# Fitting a minibinder to an Mce-associated membrane protein

The site on this Mce-associated membrane protein from Thermomonosporaceae mixes positively charged arginines with aliphatic and aromatic side chains. A binder must cover nonpolar surface while leaving the charges paired or in water.

Target sequence: MQFRKCVGPLMLMGLVAACGSRADSGGFHPSGQAGAGGSAAASADASGASDASGRQTPGPGAPAPRTPQSALAGYRTYQLAYERAYKNNDPSVLNAVAVDPMLAKVTRDINDVRSQGFSWHFHNVLSPKVQGASPDGSSVVILDCVLTLRSYKFDATTGKRLGLWRGGSVQYQAIMRYSDDTWKISEATEGGKC

Starting minibinder, 92 residues: HEEIEEEIEKLFKKIVKLMKKNGNDEDFKIFVKLYKKYGNGDESIDDFIEKVIEFLSKNPEDFDDEAIRLMVKFIEVLDKLEEELEEEEEEQ

Folding the sequences together gives this model.
């Protein structure tokens, strides 16, 4: 029984779902910003893996393979960049791992947070699986359960921690597209809790 | 607190055993070091939890589904302990 927290969110999610989930879905979850009502949505990150794998993933002159497994690696790379972009209020790191409409949407979301004087720190735990690929190999659909076990809100100027949210999960479907010799996220859809 | 702390210790041992079985020597060393710093009082429970989450999220391909499940449970039990400790401080 998901108690009032979960049952309430069914009706109260209609009232407060995006931001007001004081329920056990719990802390701020950046992927909630993408909204199921939006055409596409993301939770994301990457560049950390890119930094660690900058020596191993598509470096200069080496196109990423056009395979679902390579798309999955691109998805993980995007997810790390997403975390870094929010942490640093720097959406420019997303240009290498995302394309529109996703790139524009997440960039706008991060700029909004920055303009409010906040930053968000979180780490997503991923368990993605390839759901399918287009016949021409240019698109891959990924299904994931994204866990944001904690998220922290900071005052961006002083560095003071303003809040802590615990627990969060979201069913996540991402569309990866092959662009500029690499896999980039173009769209995503969020479902309910995992 | 004693039941929660026992569960944390049991989960830690299960995770470490799984890491050894899977040959994750570097991850094993990192995770043990994190746990020792917390156990020695050199790190707050809040910082420890954050570092464990970061460790899990940055190395996802190093962990099979069982390891991820155990580490997520470990983090959840630590969160519960932290909440109980915070409640005691409010009573002071």
């Amino acid at each position: 029984m998901q108690f009032r927290k979960c049952v309430g969110p069914l009706m109260l999610m209609g009232l407060v779902a995006a931001c007001g989930s004081r329920a056990d879905s719990g802390g701020f979850h950046p992927s909630g910003q993408a909204g199921a009502g939006g055409s596409a949505a993301a939770s994301a990150d990457a560049s950390g893996a890119s930094d660690a794998s900058g020596r191993q993933t598509p470096g200069p002159g080496a196109p990423a393979p056009r395979t679902p497994q390579s798309a999955l690696a691109g998805y993980r790379t995007y997810q790390l960049a997403y975390e870094r972009a929010y942490k640093n209020n720097d959406p420019s790191v997303l240009n290498a791992v995302a394309v529109d409409p996703m790139l524009a949407k997440v960039t706008r979301d991060i700029n909004d947070v920055r303009s409010q004087g906040f930053s968000w720190h979180f780490h997503n735990v991923l368990s993605p699986k390839v759901q399918g690929a287009s016949p021409d190999g240019s698109s891959v659909v990924i299904l994931d359960c994204v866990l944001t076990l904690r998220s922290y809100k900071f005052d961006a100027t002083t560095g003071k921690r303003l809040g802590l949210w615990r627990g969060g999960s979201v069913q996540y479907q991402a569309i990866m597209r092959y662009s500029d010799d690499t896999w980039k996220i173009s769209e995503a859809t969020e479902g309910g809790k995992c | 607190h004693e039941e929660i702390e026992e569960e944390i210790e049991k989960l830690f041992k299960k995770i470490v055993k799984l890491m050894k079985k899977n040959g994750n020597d570097e991850d094993f060393k990192i995770f043990v070091k994190l746990y020792k710093k917390y156990g020695n009082g050199d790190e707050s429970i809040d910082d420890f939890i954050e570092k464990v989450i970061e460790f899990l999220s940055k190395n996802p391909e190093d962990f099979d589904d069982e390891a991820i499940r155990l580490m997520v449970k470990f983090i959840e039990v630590l969160d519960k302990l932290e909440e109980e400790l915070e409640e005691e401080e409010e009573e002071q």

Nothing here is measured; all structures and binding effects are computed predictions. Changes are always in the binder, which meets the site mainly through helices 3 and 4, and target residues are labelled as such.

## 1. Positions 60, 68, 79

For the variant with P to E at position 60, I to F at 68 and D to Q at 79, predicted binding strength shrinks sharply. D79 on helix 4 originally forms salt bridges with target R150 and R166, which neutral glutamine cannot do. No reliable pose emerges to show which change matters.

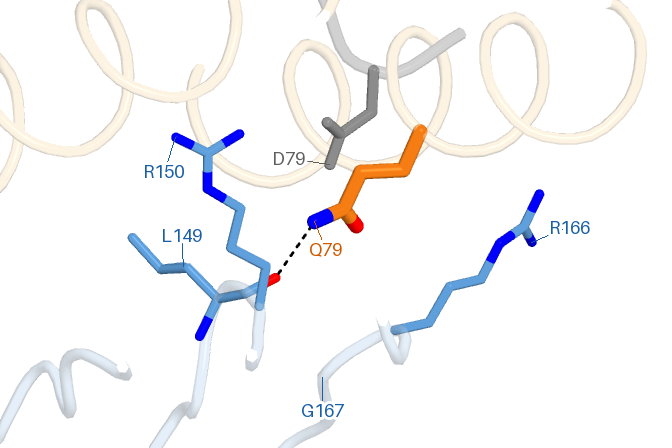
D to Q at 79, old side chain gray and new orange, with target L149, R150 and R166 in blue. In every panel, a dashed line is a polar contact in that particular model; the text counts only contacts that most of the models share.

## 2. Positions 49, 54, 68, 79

Should I to Q at position 49, E to H at 54, I to R at 68 and D to Q at 79 be adopted, the target is expected to be held far more weakly. Making I49 polar may spoil its packing against target R150, but the new placement is uncertain.

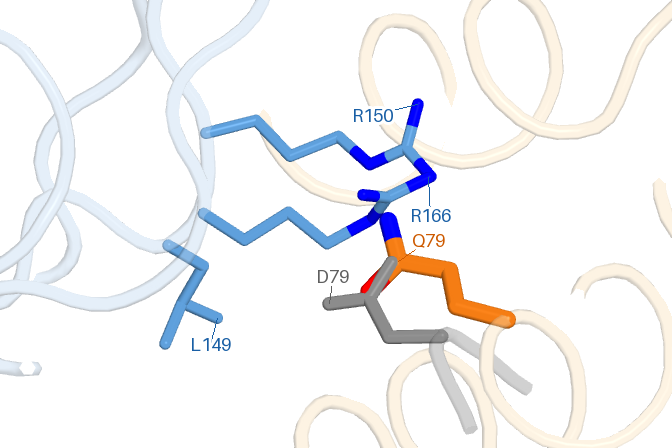
D to Q at 79, overlaid on the earlier pose, near target R150 and R166.

## 3. Positions 49, 54, 57, 82

The form with I to D at position 49, E to Q at 54, S to R at 57 and E to Q at 82 is predicted to grip far less tightly, without a dependable pose. Neutralizing E82, which pairs with target R150 and R166, while adding an arginine may suit this positive surface poorly.

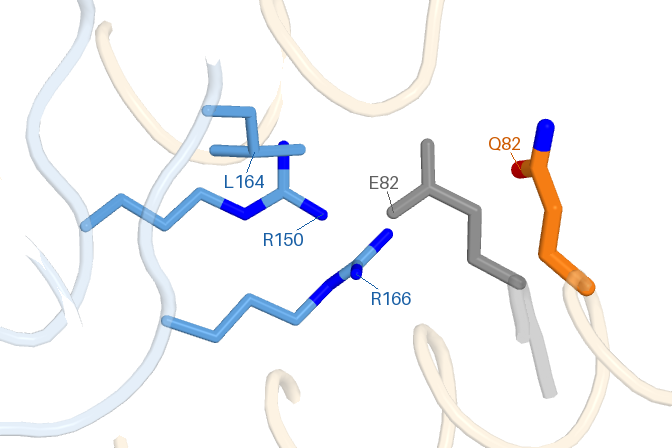
E to Q at 82, overlaid on the earlier pose, near target R150, L164 and R166.

## 4. Positions 50, 68, 72, 86

The variant with E to V at position 50, I to M at 68, V to Y at 72 and E to L at 86 is annotated as strongly lowering predicted affinity. The replacements cannot reproduce E50's hydrogen bond to target H123 or E86's salt bridge to target R166. Their own contacts are unresolved.

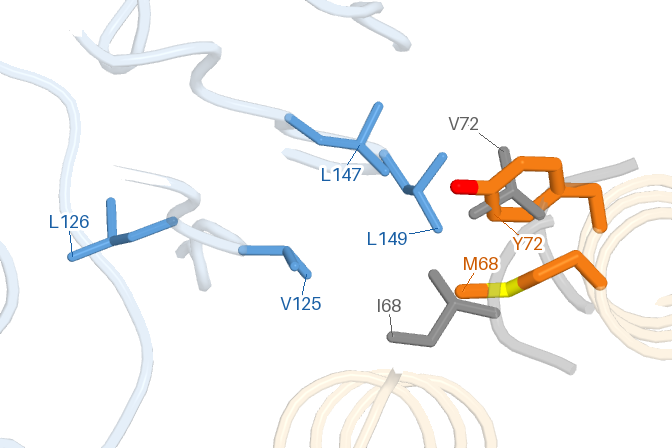
V to Y at 72 and I to M at 68, beside target V125, L147 and L149.

## 5. Positions 46, 54, 56, 72

With D to L at position 46, E to F at 54, L to Y at 56 and V to A at 72, computed binding strength falls steeply. Leucine removes a helix 3 charge that bridges target R150 and R161, a plausible cost, though no trustworthy complex confirms it.

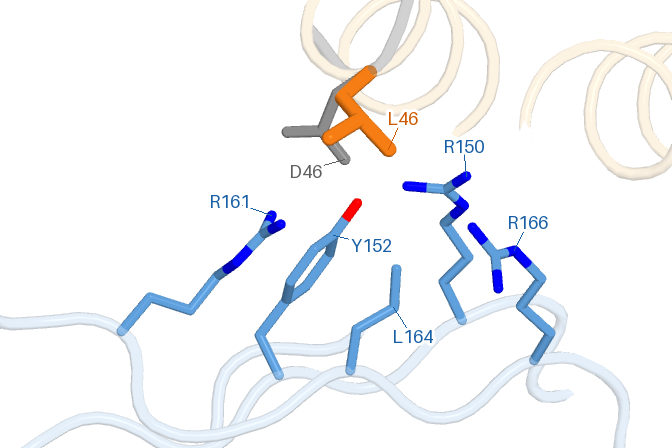
D to L at 46, overlaid on the earlier pose, near target R150, Y152 and R161.

## 6. Positions 56, 60, 79, 82

Should L to A at position 56, P to A at 60, D to F at 79 and E to D at 82 be adopted, the predicted hold will be much weaker. Alanine probably cannot replace L56's packing on target V125, although the binder's placement is unclear.

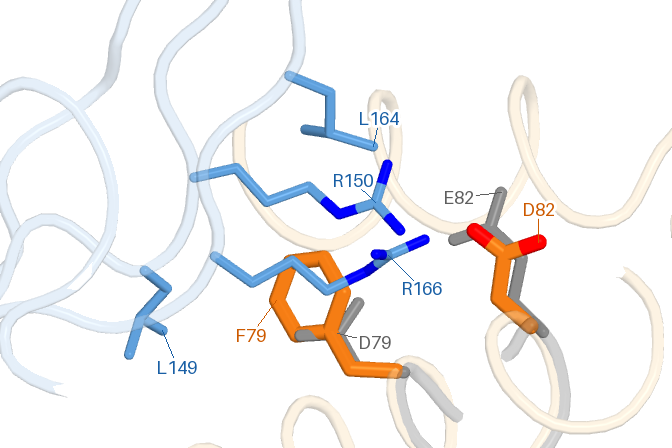
D to F at 79 and E to D at 82, overlaid on the earlier pose, near target R150 and R166.

## 7. Positions 57, 72

The form with S to Y at position 57 and V to W at 72 has a far looser modelled grip and no convincing pose. S57 originally grazes target H123 to V125, and V72 rests on target L149. Large rings may not fit one or both spaces.

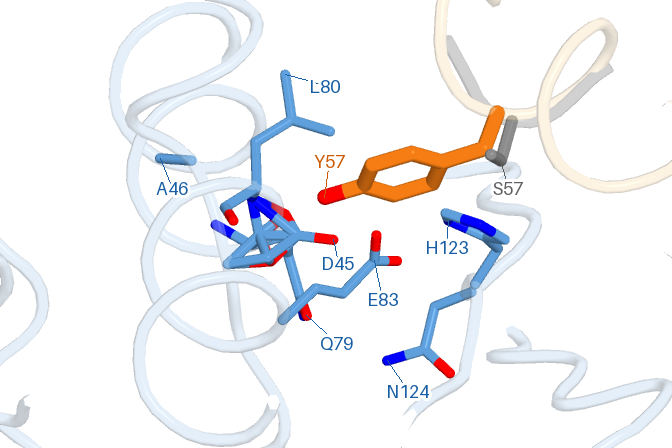
S to Y at 57, overlaid on the earlier pose, near target L80, H123 and N124.

## 8. Positions 54, 56, 82

The variant with E to A at position 54, L to T at 56 and E to R at 82 is predicted to be strongly affinity-lowering. Its geometry is undetermined, but arginine at 82 could repel target R150 and R166. The starting design remains the running best.

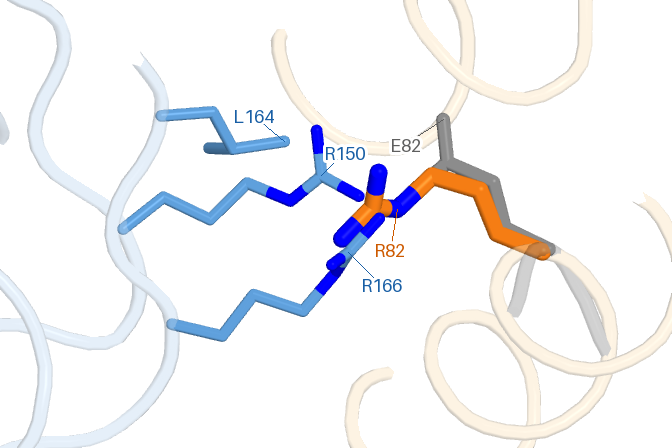
E to R at 82, overlaid on the earlier pose, near target R150 and R166.

## 9. Positions 61, 72, 76

For the variant with E to A at position 61, V to A at 72 and E to L at 76, predicted binding strength grows. L76 on helix 4 packs against target L147, where glutamate had no stable partner, while A72 only brushes the surface. Loop position 61 loses its salt bridge to target R76.

As the pose shifts, E50 reaches target Y152 and R161, L56 moves from target V125 to H123, and E83 leaves target R166. Added nonpolar burial may outweigh the lost charge pairs, though no change is isolated. All three carry forward.

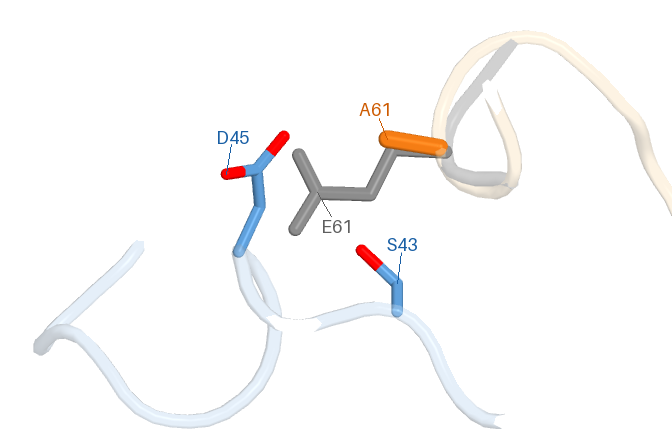
E to A at 61, with the old binder overlaid on the new pose, near target S43 and D45.

## 10. Positions 56, 57, 82

Should L to A at position 56, S to G at 57 and E to D at 82 be adopted, the target is expected to be held more weakly. Both shortened helix 3 residues lose their packing on target H123, a likely cost, while D82 retains both arginine partners. The running best stands.

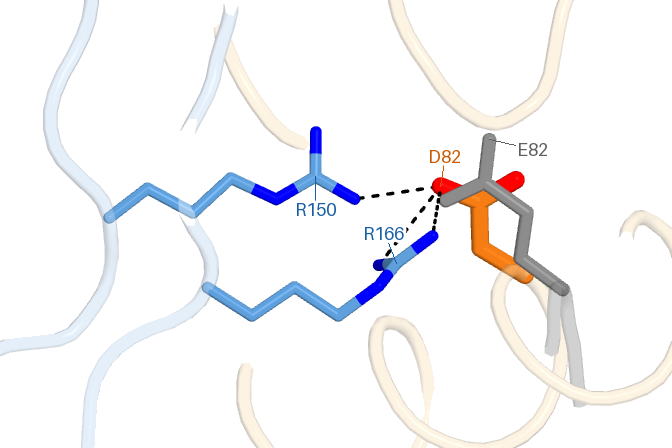
E to D at 82, with target R150 and R166.

## 11. Positions 56, 76

The form with L to R at position 56 and L to M at 76 is modelled as gripping much less tightly. Methionine keeps the contact with target L147, whereas R56 only skims target H123. This suggests that losing leucine at 56 is the larger cost. Neither change is kept.

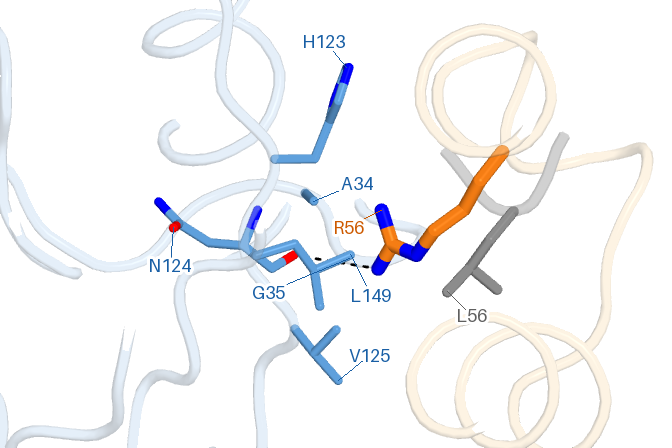
L to R at 56, near target H123, N124 and V125.

## 12. Positions 50, 54, 68, 72

The variant with E to D at positions 50 and 54, I to E at 68 and A to D at 72 is annotated as greatly lowering computed affinity and is dropped. No credible pose results. Shorter acids may miss target R161 and K87, while the new charges would face nonpolar surface around target V125.

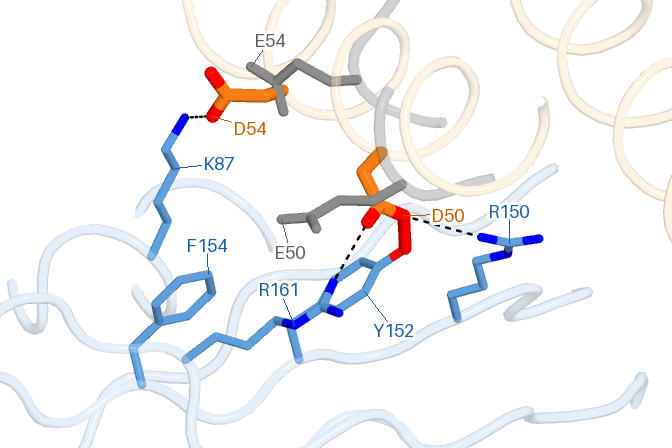
E to D at 50 and 54, near target K87, Y152 and R161.

## 13. Positions 47, 49, 53, 68

With D to F at position 47, I to Q at 49, I to L at 53 and I to V at 68, predicted binding strength shrinks. The binder docks differently: Q49 hydrogen-bonds to the backbone of target R150, L53 trades target R150 for H123, V68 retreats from target V125, and F47 finds no lasting partner. These mixed contacts do not clearly explain the loss. Nothing carries forward.

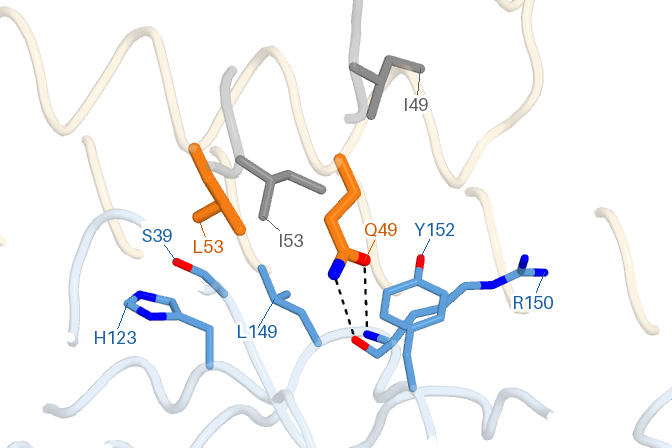
I to L at 53 and I to Q at 49, near target H123, L149 and R150.

## 14. Positions 57, 82

Should S to G at position 57 and E to D at 82 be adopted, the target is predicted to be held more tightly. G57 eases off target H123, and D82 still pairs with target R150 and R166. The gain may come from a shifted pose: D47 takes over target R161 from D46, D46 makes a backbone hydrogen bond with target Y152, and R69 meets target L147.

Both changes join the running best. Variant 10 differs only by alanine at 56, which isolates the value of L56.

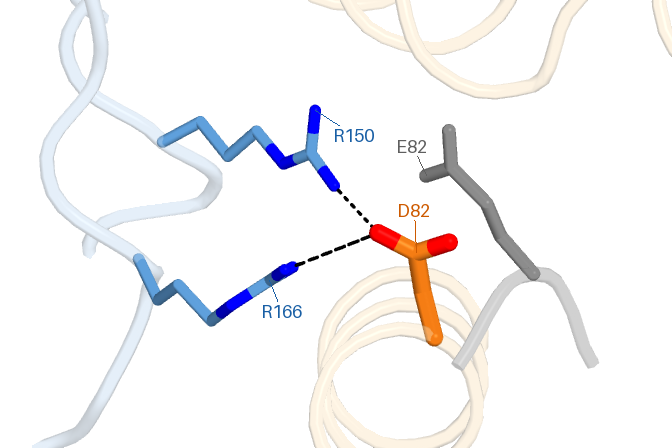
E to D at 82, beside target R150 and R166.

## 15. Positions 38, 50, 69, 79

The form with Y to W at position 38, E to F at 50, R to H at 69 and D to I at 79 is predicted to grip more tightly. F50 gives up target R161, which D46 regains, and lies against target Y152 and F154, plausibly a favorable aromatic match. H69 loses arginine's contacts with target C145 and L147 but stays on target V125 and hydrogen-bonds to target S127.

I79 forfeits its salt bridges yet still packs against target R150, so an acid appears dispensable here. W38 on helix 2 makes no consistent contact. All four changes are kept, and the credit cannot be divided among them.

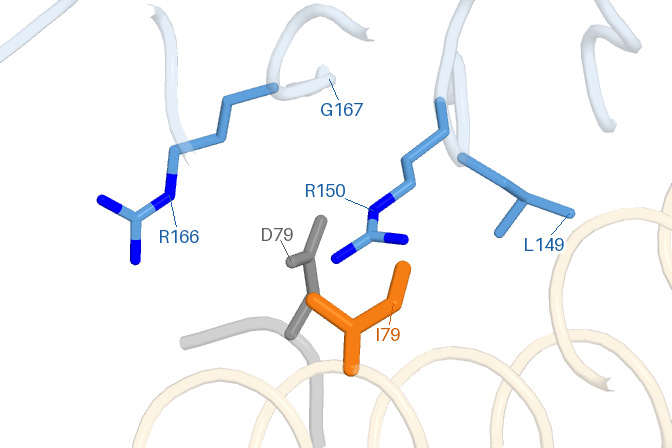
D to I at 79, near target L149, R150 and R166.

## What the predictions favor

Variant 15, which also carries the changes from variants 9 and 14, is the overall best, with far stronger predicted binding than the start.

Final sequence: HEEIEEEIEKLFKKIVKLMKKNGNDEDFKIFVKLYKKWGNGDESIDDFIFKVIEFLGKNPADFDDEAIHLMAKFILVLIKLDEELEEEEEEQ

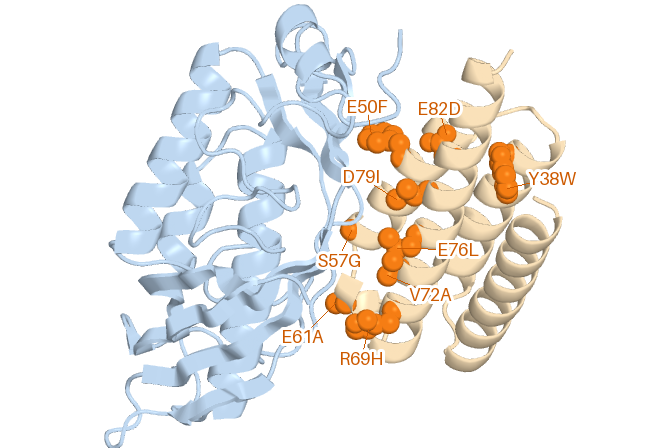
The final complex, target pale blue and binder pale orange, with side chains that differ from the start as orange spheres.

The predictions favor a nonpolar center: I53, I75 and L76 on target L149, I49 and I79 along target R150, and an aromatic residue at 50 against target Y152 and F154. Leucine at 56, on target H123, has the most direct support. Small A72 and polar H69 cover target V125.

Around this center, they favor acids: D46 and D47 for target R161, D46 and D82 for target R150, E83 for target R166, E54 for target K87 and D65 for target R76. They appear to disfavor a small or charged residue at 56, large rings at 57 or 72, acids facing target V125, and loss of negative charge at 46 or 82, although most of these cautions rest on changes made together.